The target was a DNA-binding protein from Oceanospirillaceae, possibly a single domain of it.

Target sequence: MSTPLDRFLLLLEVEGVKLPWLEERTGIKRKRWATVKAGSVEMRAAETEALAKLWPEYGYWLATGEELPEAGQISPMTKREQKRLKPTPKAG

Starting nanobody, numbered sequentially along the chain: EVQLVESGGGTVQPGGSLRLSCEVSGTGFDIQFMGWDRQAPGKQRELVATITIYDRTFYADSVKGRFAISRDKDKNTVYLEMNNLKPEDTAVYYCDVLVFDRDARRAYDSWGQGTQVTVSS

Co-folded model of the target and the binder:
């Protein structure tokens, strides 16, 4: 069973986002994110909420570790595989 | 360290069937999904099929209805049943896993060395 911190780490790796980007989008300081990532402090509900607002499709998974596909609730891993199955348009 | 061993490739006639297997071994990791990619000569590597830890399956359009992915949780093994094979299915097939390494607290993909599937008359 994954922990909330495990899921945060998985999200960062699979989405490929950096902490400065996360600060910009969430308003939570990158130093705070770095401390959470390192496991030095417990992840707060405010951090989980901020992630869920950025990726509404991950809200249920962030909170529970489970998917609920019929409600559009998936994991970053599922989204990555779905993207790989569809051709990516060239940037235009 | 994660290690993957594919087996089951070979040469078959068009319309034939093959079953690929990939056993994932090692300790200290949690599998997030398992799947199969393929690469034909002169072509880009493409995803064929994936099965998640929630047992959801995804297939490339070119193989839907012909290929079936499954897994054995107890053996950390993923299977690809390939039916009604066509010449365009000829490729090296690679087992792919995404793992979360508990010690490193990192996620990464790991790939097998590949197994050749050849469909020719």
């Amino acid at each position: 069973m994954s922990t909330p911190l495990d899921r945060f780490l998985l999200l960062l790796e699979v989405e490929g986002v950096k902490l400065p980007w996360l600060e910009e989008r969430t308003g939570i300081k990158r130093k705070r994110w770095a401390t959470v990532k390192a496991g030095s402090v417990e992840m707060r509900a405010a951090e989980t909420e901020a992630l869920a607002k950025l990726w509404p499709e991950y809200g249920y998974w962030l909170a529970t570790g489970e998917e609920l596909p019929e409600a559009g609730q998936i994991s970053p891993m599922t989204k990555r595989e779905q993207k790989r199955l569809k051709p990516t348009p060239k940037a235009g | 360290e994660v290690q993957l061993v594919e087996s089951g490739g070979g040469t078959v006639q068009p319309g034939g069937s093959l079953r690929l297997s990939c056993e994932v071994s090692g300790t200290g990791f949690d599998i997030q999904f398992m799947g199969w990619d393929r690469q034909a000569p002169g072509k880009q590597r493409e995803l064929v099929a994936t099965i998640t830890i929630y047992d959801r399956t995804f297939y490339a359009d070119s193989v839907k209805g012909r290929f079936a992915i499954s897994r054995d949780k107890d053996k950390n093994t993923v299977y690809l049943e390939m039916n009604n094979l066509k010449p365009e299915d000829t490729a090296v097939y690679y087992c792919d896993v995404l793992v979360f390494d508990r010690d490193a607290r990192r996620a990464y993909d790991s790939w097998g060395q590949g197994t050749q599937v050849t469909v020719s008359s």

All structures and binding changes here were predicted by computer, not measured in the lab.

## Trial 1: Y54K, Y59L, A107P

In the binder's CDR2, Y54 hydrogen-bonded to target W61 and the G65 backbone, while Y59 grazed L85. In CDR3, A107 rested against target E13. With all three mutated, computed binding fell sharply.

K54 traded its hydrogen bonds for a salt bridge with target E66, and P107 touched L9, L10 and E13. Losing the ring or constraining CDR3 with proline could explain the drop. The starting design remained the reference.

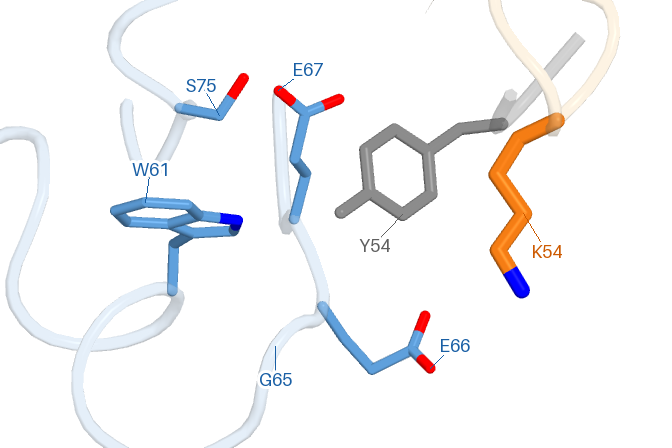
Y54K, with the old side chain gray, the new one orange, and target residues including W61, G65 and E66 blue. Dashes in these pictures mark polar contacts in a single prediction; a bond that most other predictions lack is treated as absent in the text.

## Trial 2: T52I, A107K

T52 in CDR2 only brushed target T78, and A107 lay against E13. The variant was a far poorer predicted binder. It could not be placed reliably on the target, leaving no contacts to explain why.

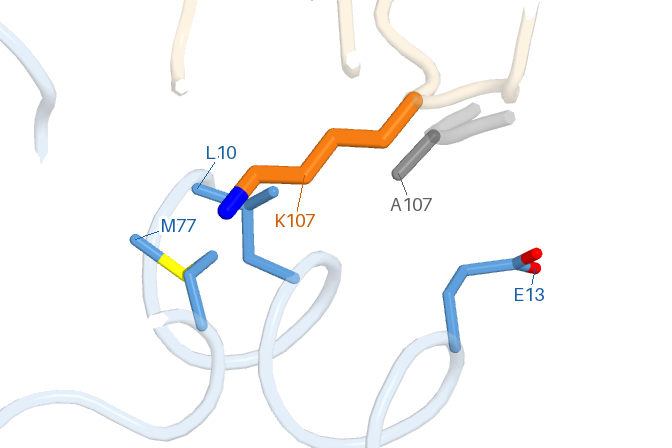
A107K overlaid on the reference pose, near target L10, E13 and M77.

## Trial 3: Q32Y, T50N, F100K

Each CDR took one mutation. Q32 touched target L10, T50 hydrogen-bonded to E81, and F100 covered D6, L9 and L10. Computed binding went down steeply, and no dependable pose emerged. A charge facing two leucines was one plausible cause.

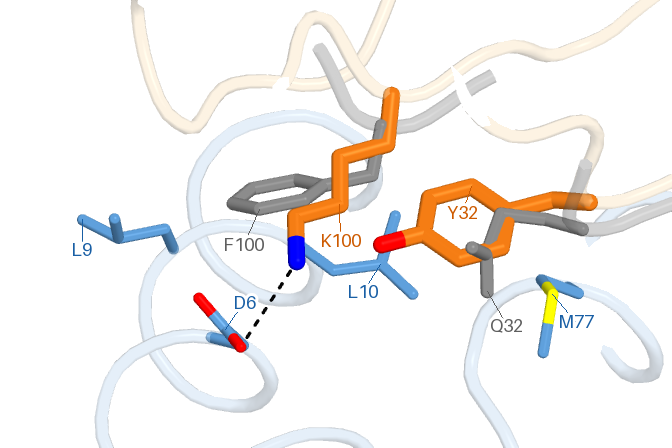
Q32Y and F100K beside target D6, L9, L10 and M77.

## Trial 4: D30K, T57L

Neither D30 in CDR1 nor T57 in CDR2 had a lasting contact with the target. Computed binding went up, and this variant became the reference.

K30 just reached target M1, while L57 stayed out of contact. Elsewhere, binder R105 gained a hydrogen bond to the target's A38 backbone, and the A107 backbone gained one to E13, so the benefit may have been indirect.

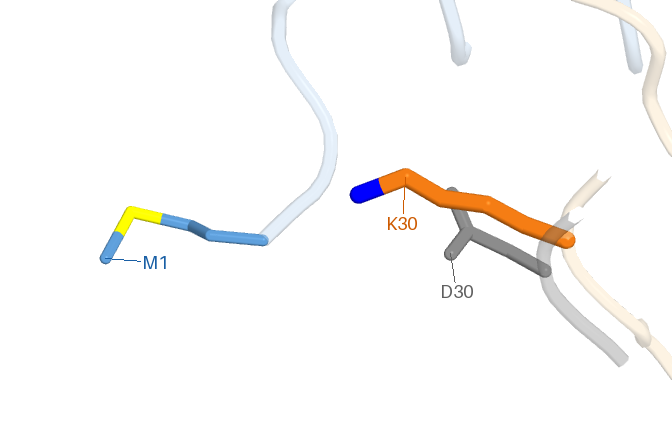
D30K near target M1.

## Trial 5: Y54F, F100I

Binder Y54 still hydrogen-bonded to target W61 and G65, and F100 lay across D6, L9 and L10. Computed binding hardly moved, so the reference stayed.

F54 sat against target G65, E66, E67 and M77, while I100 kept D6 and L10. Binder K30 gained a salt bridge with D6 as R102 lost one. Gains and losses may have cancelled.

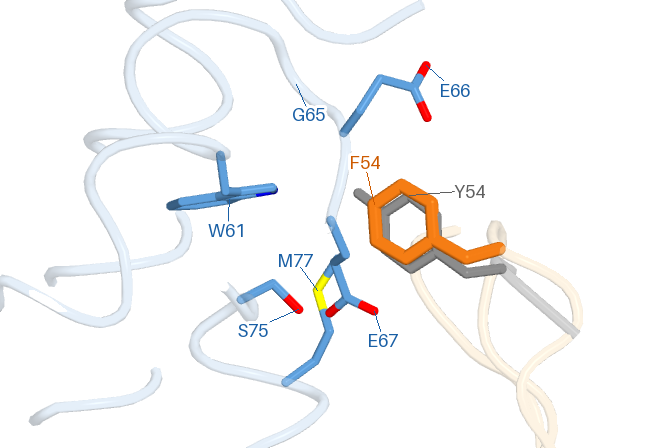
Y54F among target W61, G65, E66, E67 and M77.

## Trial 6: F33V, A104L, Y108H

F33 in CDR1 leaned on target R80 and E81, whereas A104 and Y108 in CDR3 had no steady partners. The result was a better predicted binder and the new reference.

V33 touched target M77 and E81, and binder Y54 settled against W61 and G65. Since L104 and H108 remained off the interface, a better fit from the smaller valine seemed likeliest, though it was not tested alone.

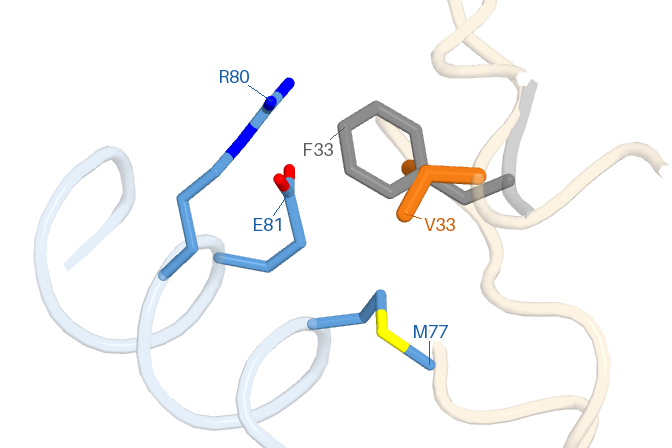
F33V beside target M77, R80 and E81.

## Trial 7: R102K, R105K

In CDR3, R102 formed a salt bridge with target D6, and R105 touched L9 and A38 while hydrogen-bonding to the K37 backbone. With two lysines, computed binding held level, and the reference was unchanged.

K102 let go of target D6 and K105 kept only L9, suggesting that the arginines' polar contacts were dispensable here.

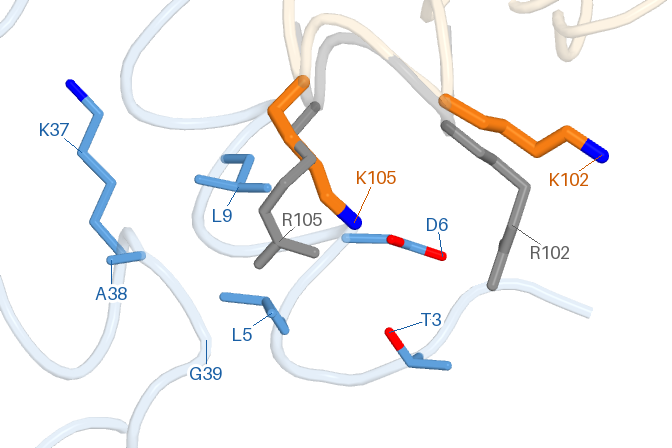
R102K and R105K near target D6, L9, K37 and A38.

## Trial 8: T52V, L98I, F100Y

Binder T52 skimmed target T78 and E81. In CDR3, L98 touched R80 and F100 covered D6, L9 and L10. Computed binding dropped a long way.

The contacts did not explain this. V52 met target M77, T78 and E81, I98 kept R80, and Y100 added a hydrogen bond to D6, although binder F58 lost E81.

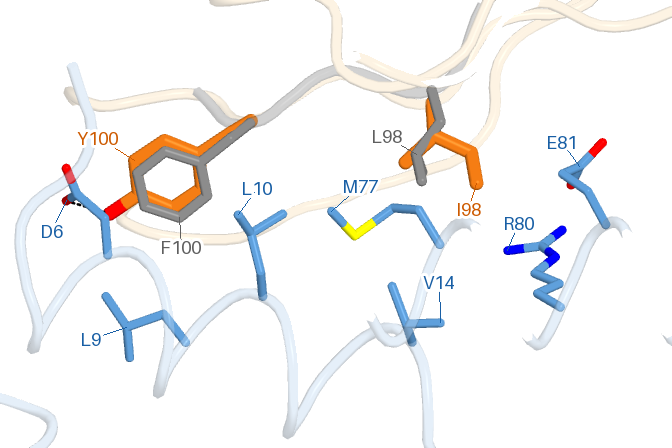
F100Y and L98I with target D6, L9, L10 and R80.

## Trial 9: K30D, Y54F

Binder K30 grazed target M1, and Y54 held its hydrogen bonds to W61 and G65. Predicted binding was about the same, and neither mutation was kept.

D30 had no steady contact, while F54 preserved the packing on target W61, G65, E66 and E67. The ring seemed to matter more than its hydroxyl.

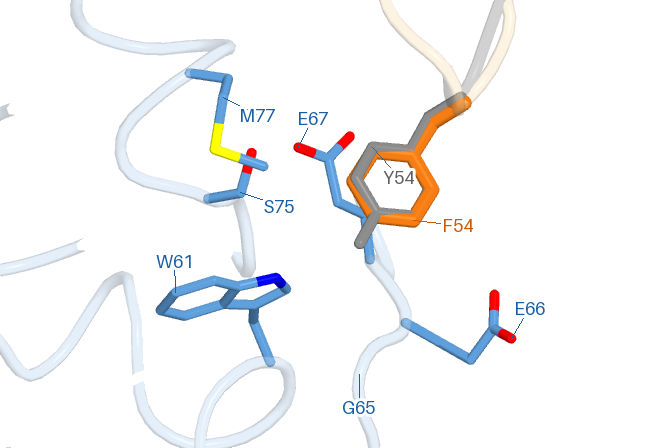
Y54F beside target W61, G65, E66 and E67.

## Trial 10: Y54N, R105F

The binder's Y54 ring lay on target W61 and G65 through E67, and R105 contacted L9, K37 and A38. These mutations made a poorer predicted binder.

N54 kept the hydrogen bond to target G65 but packed only against E67, and F105 touched only L9. Because trial 7 had tolerated similar losses at 105, the missing ring was the likelier cause.

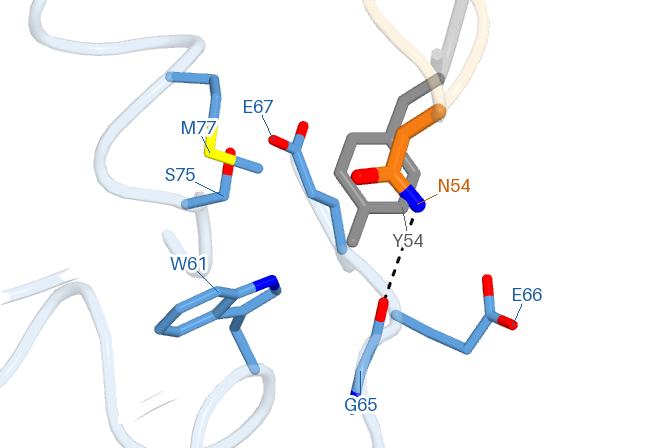
Y54N near target W61, G65 and E67.

## Trial 11: R56Y, R102S, R105K

R56 in CDR2 formed a salt bridge with target E67 and touched P69. R102 paired with D6, and R105 contacted L9, K37 and A38. Computed binding went down.

Y56 touched target E67 and P69 without the charge pairing, S102 lost contact, and K105 kept L9. The CDR3 losses echoed trial 7, pointing to the E67 salt bridge as the probable cost.

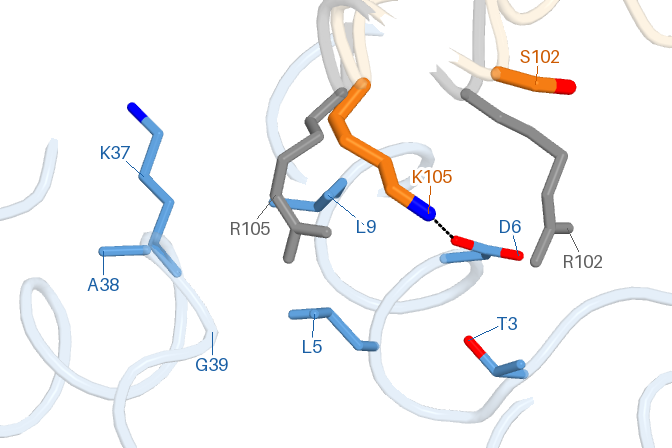
R102S and R105K near target D6, L9, K37 and A38.

## Trial 12: Y54F, F100I

The pair from trial 5 returned on a reference now carrying V33, L104 and H108. Y54 hydrogen-bonded to target W61 and G65, and F100 covered D6, L9 and L10. Computed binding rose, making this the reference.

F54 nestled against target W61, E66, E67 and M77, and I100 against D6 and L10. Binder K30 gained a salt bridge with D6 and a hydrogen bond to the M1 backbone. The trial 6 mutations had apparently given this once-neutral pair a better fit.

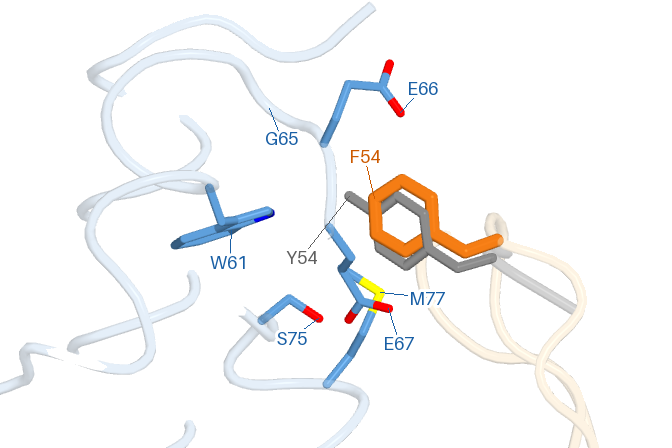
Y54F with target W61, E66, E67 and M77.

## Trial 13: F54E, F58W, R105K

In CDR2, F54 contacted target W61, E66, E67 and M77, and F58 lay along E81, Q82 and L85. R105 touched A38. The variant was a poorer predicted binder.

The pose shifted: E54 lost steady contact, W58 met target E81 and R84, and K105 stayed on A38. The acidic E66 and E67 probably repelled the new glutamate.

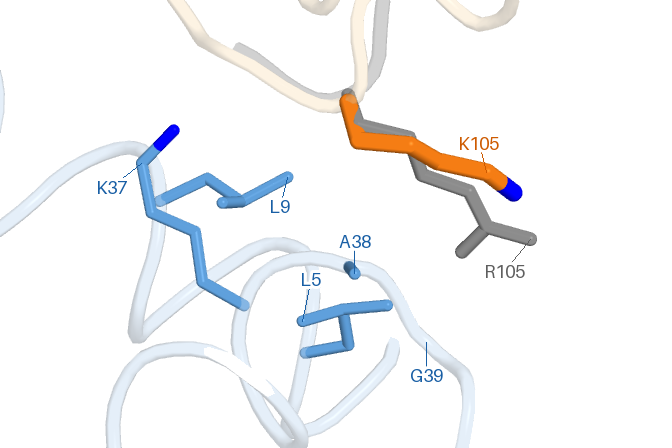
R105K near target L9, K37 and A38.

## Trial 14: R56G, A107K

Binder R56 paired with target E67, and A107 sat against L10 and E13. Computed binding plunged, with no trustworthy pose.

Glycine could not supply the salt bridge, and lysine may have been too bulky at 107. Every replacement of A107 fared badly, though always alongside other mutations.

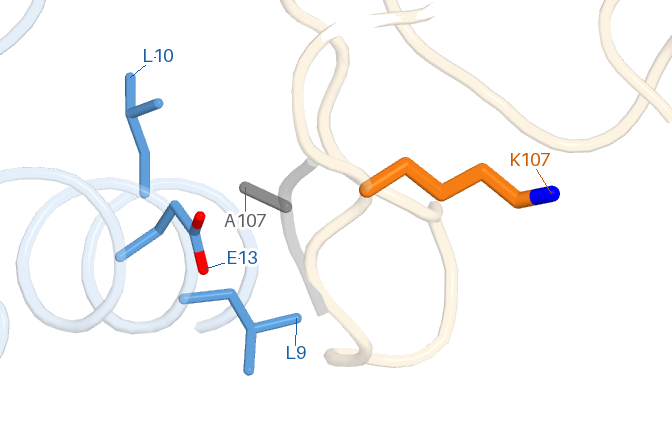
A107K overlaid on the reference pose, near target L9, L10 and E13.

## Trial 15: F58Y, I100K, D109K

Binder F58 touched target E81, Q82 and L85, I100 touched D6 and L10, and D109 in CDR3 formed a salt bridge with R80. This was a much poorer predicted binder, and its placement was uncertain.

K109 may have repelled target R80, and lysine at 100 again seemed ill suited to L10.

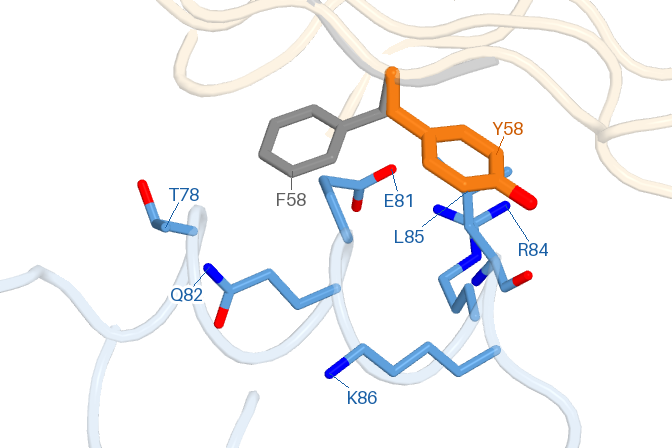
F58Y overlaid on the reference pose, near target E81, Q82 and L85.

## Trial 16: V33F, F54Y

Both mutations restored starting residues. V33 had touched target M77 and E81, and F54 had touched W61, E66, E67 and M77. Computed binding declined.

Y54 regained both hydrogen bonds, but F33 met target R80 and E81 without M77, and binder I53 lost M77 too. With tyrosine and phenylalanine looking similar in trial 9, bulk at 33 was the stronger suspect.

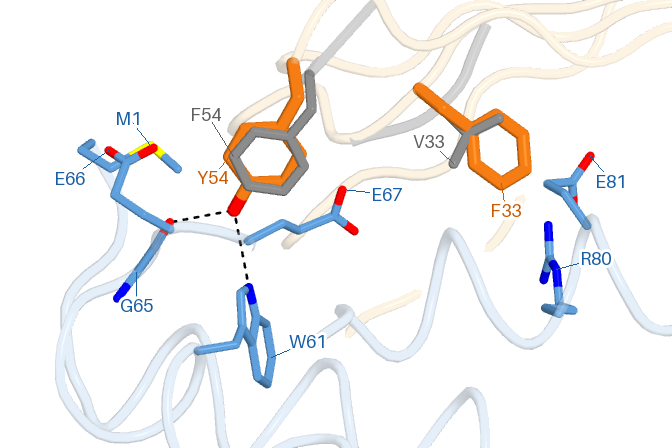
V33F and F54Y with target W61, G65, R80 and E81.

## Trial 17: Q32W, V33A

In CDR1, Q32 contacted target L10 and M77, and V33 contacted M77 and E81. Computed binding went down.

W32 additionally reached target S2, D6 and W61, but A33 lost contact, and binder K30 lost its D6 salt bridge. Alanine may have been too small, or tryptophan may have crowded its neighbours.

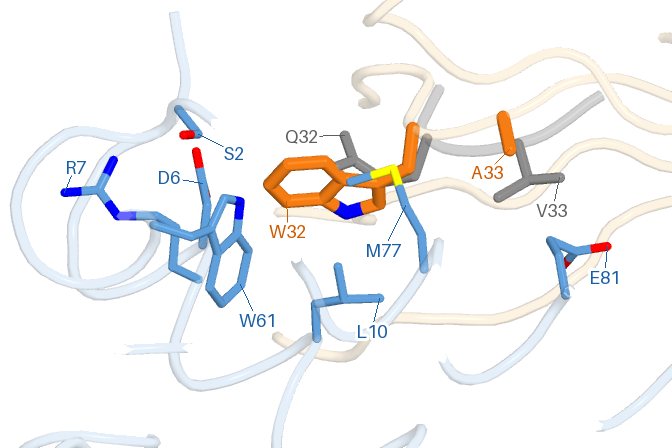
Q32W and V33A with target D6, L10, W61, M77 and E81.

## What the predictions favored

The best design came from trial 12. Carrying D30K, F33V, Y54F, T57L, F100I, A104L and Y108H, it was a far better predicted binder than the start, with a confidently modelled interface.

Final sequence: EVQLVESGGGTVQPGGSLRLSCEVSGTGFKIQVMGWDRQAPGKQRELVATITIFDRLFYADSVKGRFAISRDKDKNTVYLEMNNLKPEDTAVYYCDVLVIDRDLRRAHDSWGQGTQVTVSS

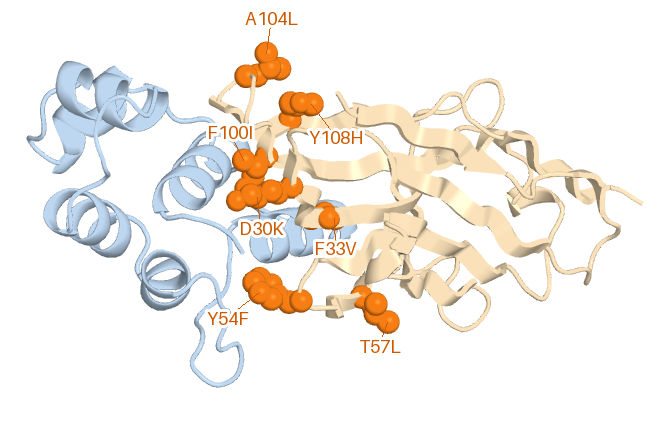
The final complex, with the target pale blue, the binder pale orange and the mutated side chains as orange spheres.

The predictions favored hydrophobic side chains sized to their sites: valine at binder position 33 against target M77, an aromatic ring at 54 beside W61, phenylalanine at 58 along L85, and isoleucine at 100 and a small alanine at 107 against L10. Around these lay complementary charges, pairing binder K30, D37, R56, R106 and D109 with target D6, R84, E67, E13 and R80, respectively, plus a hydrogen bond from binder T50 to E81.

Although mutations always came in groups, the predictions argued against charged or small polar residues at 54, lysine at 100, 107 or 109, and removing R56. Extra hydrogen bonds did not reliably raise computed binding, and close packing with matched charges appeared to be the better guide.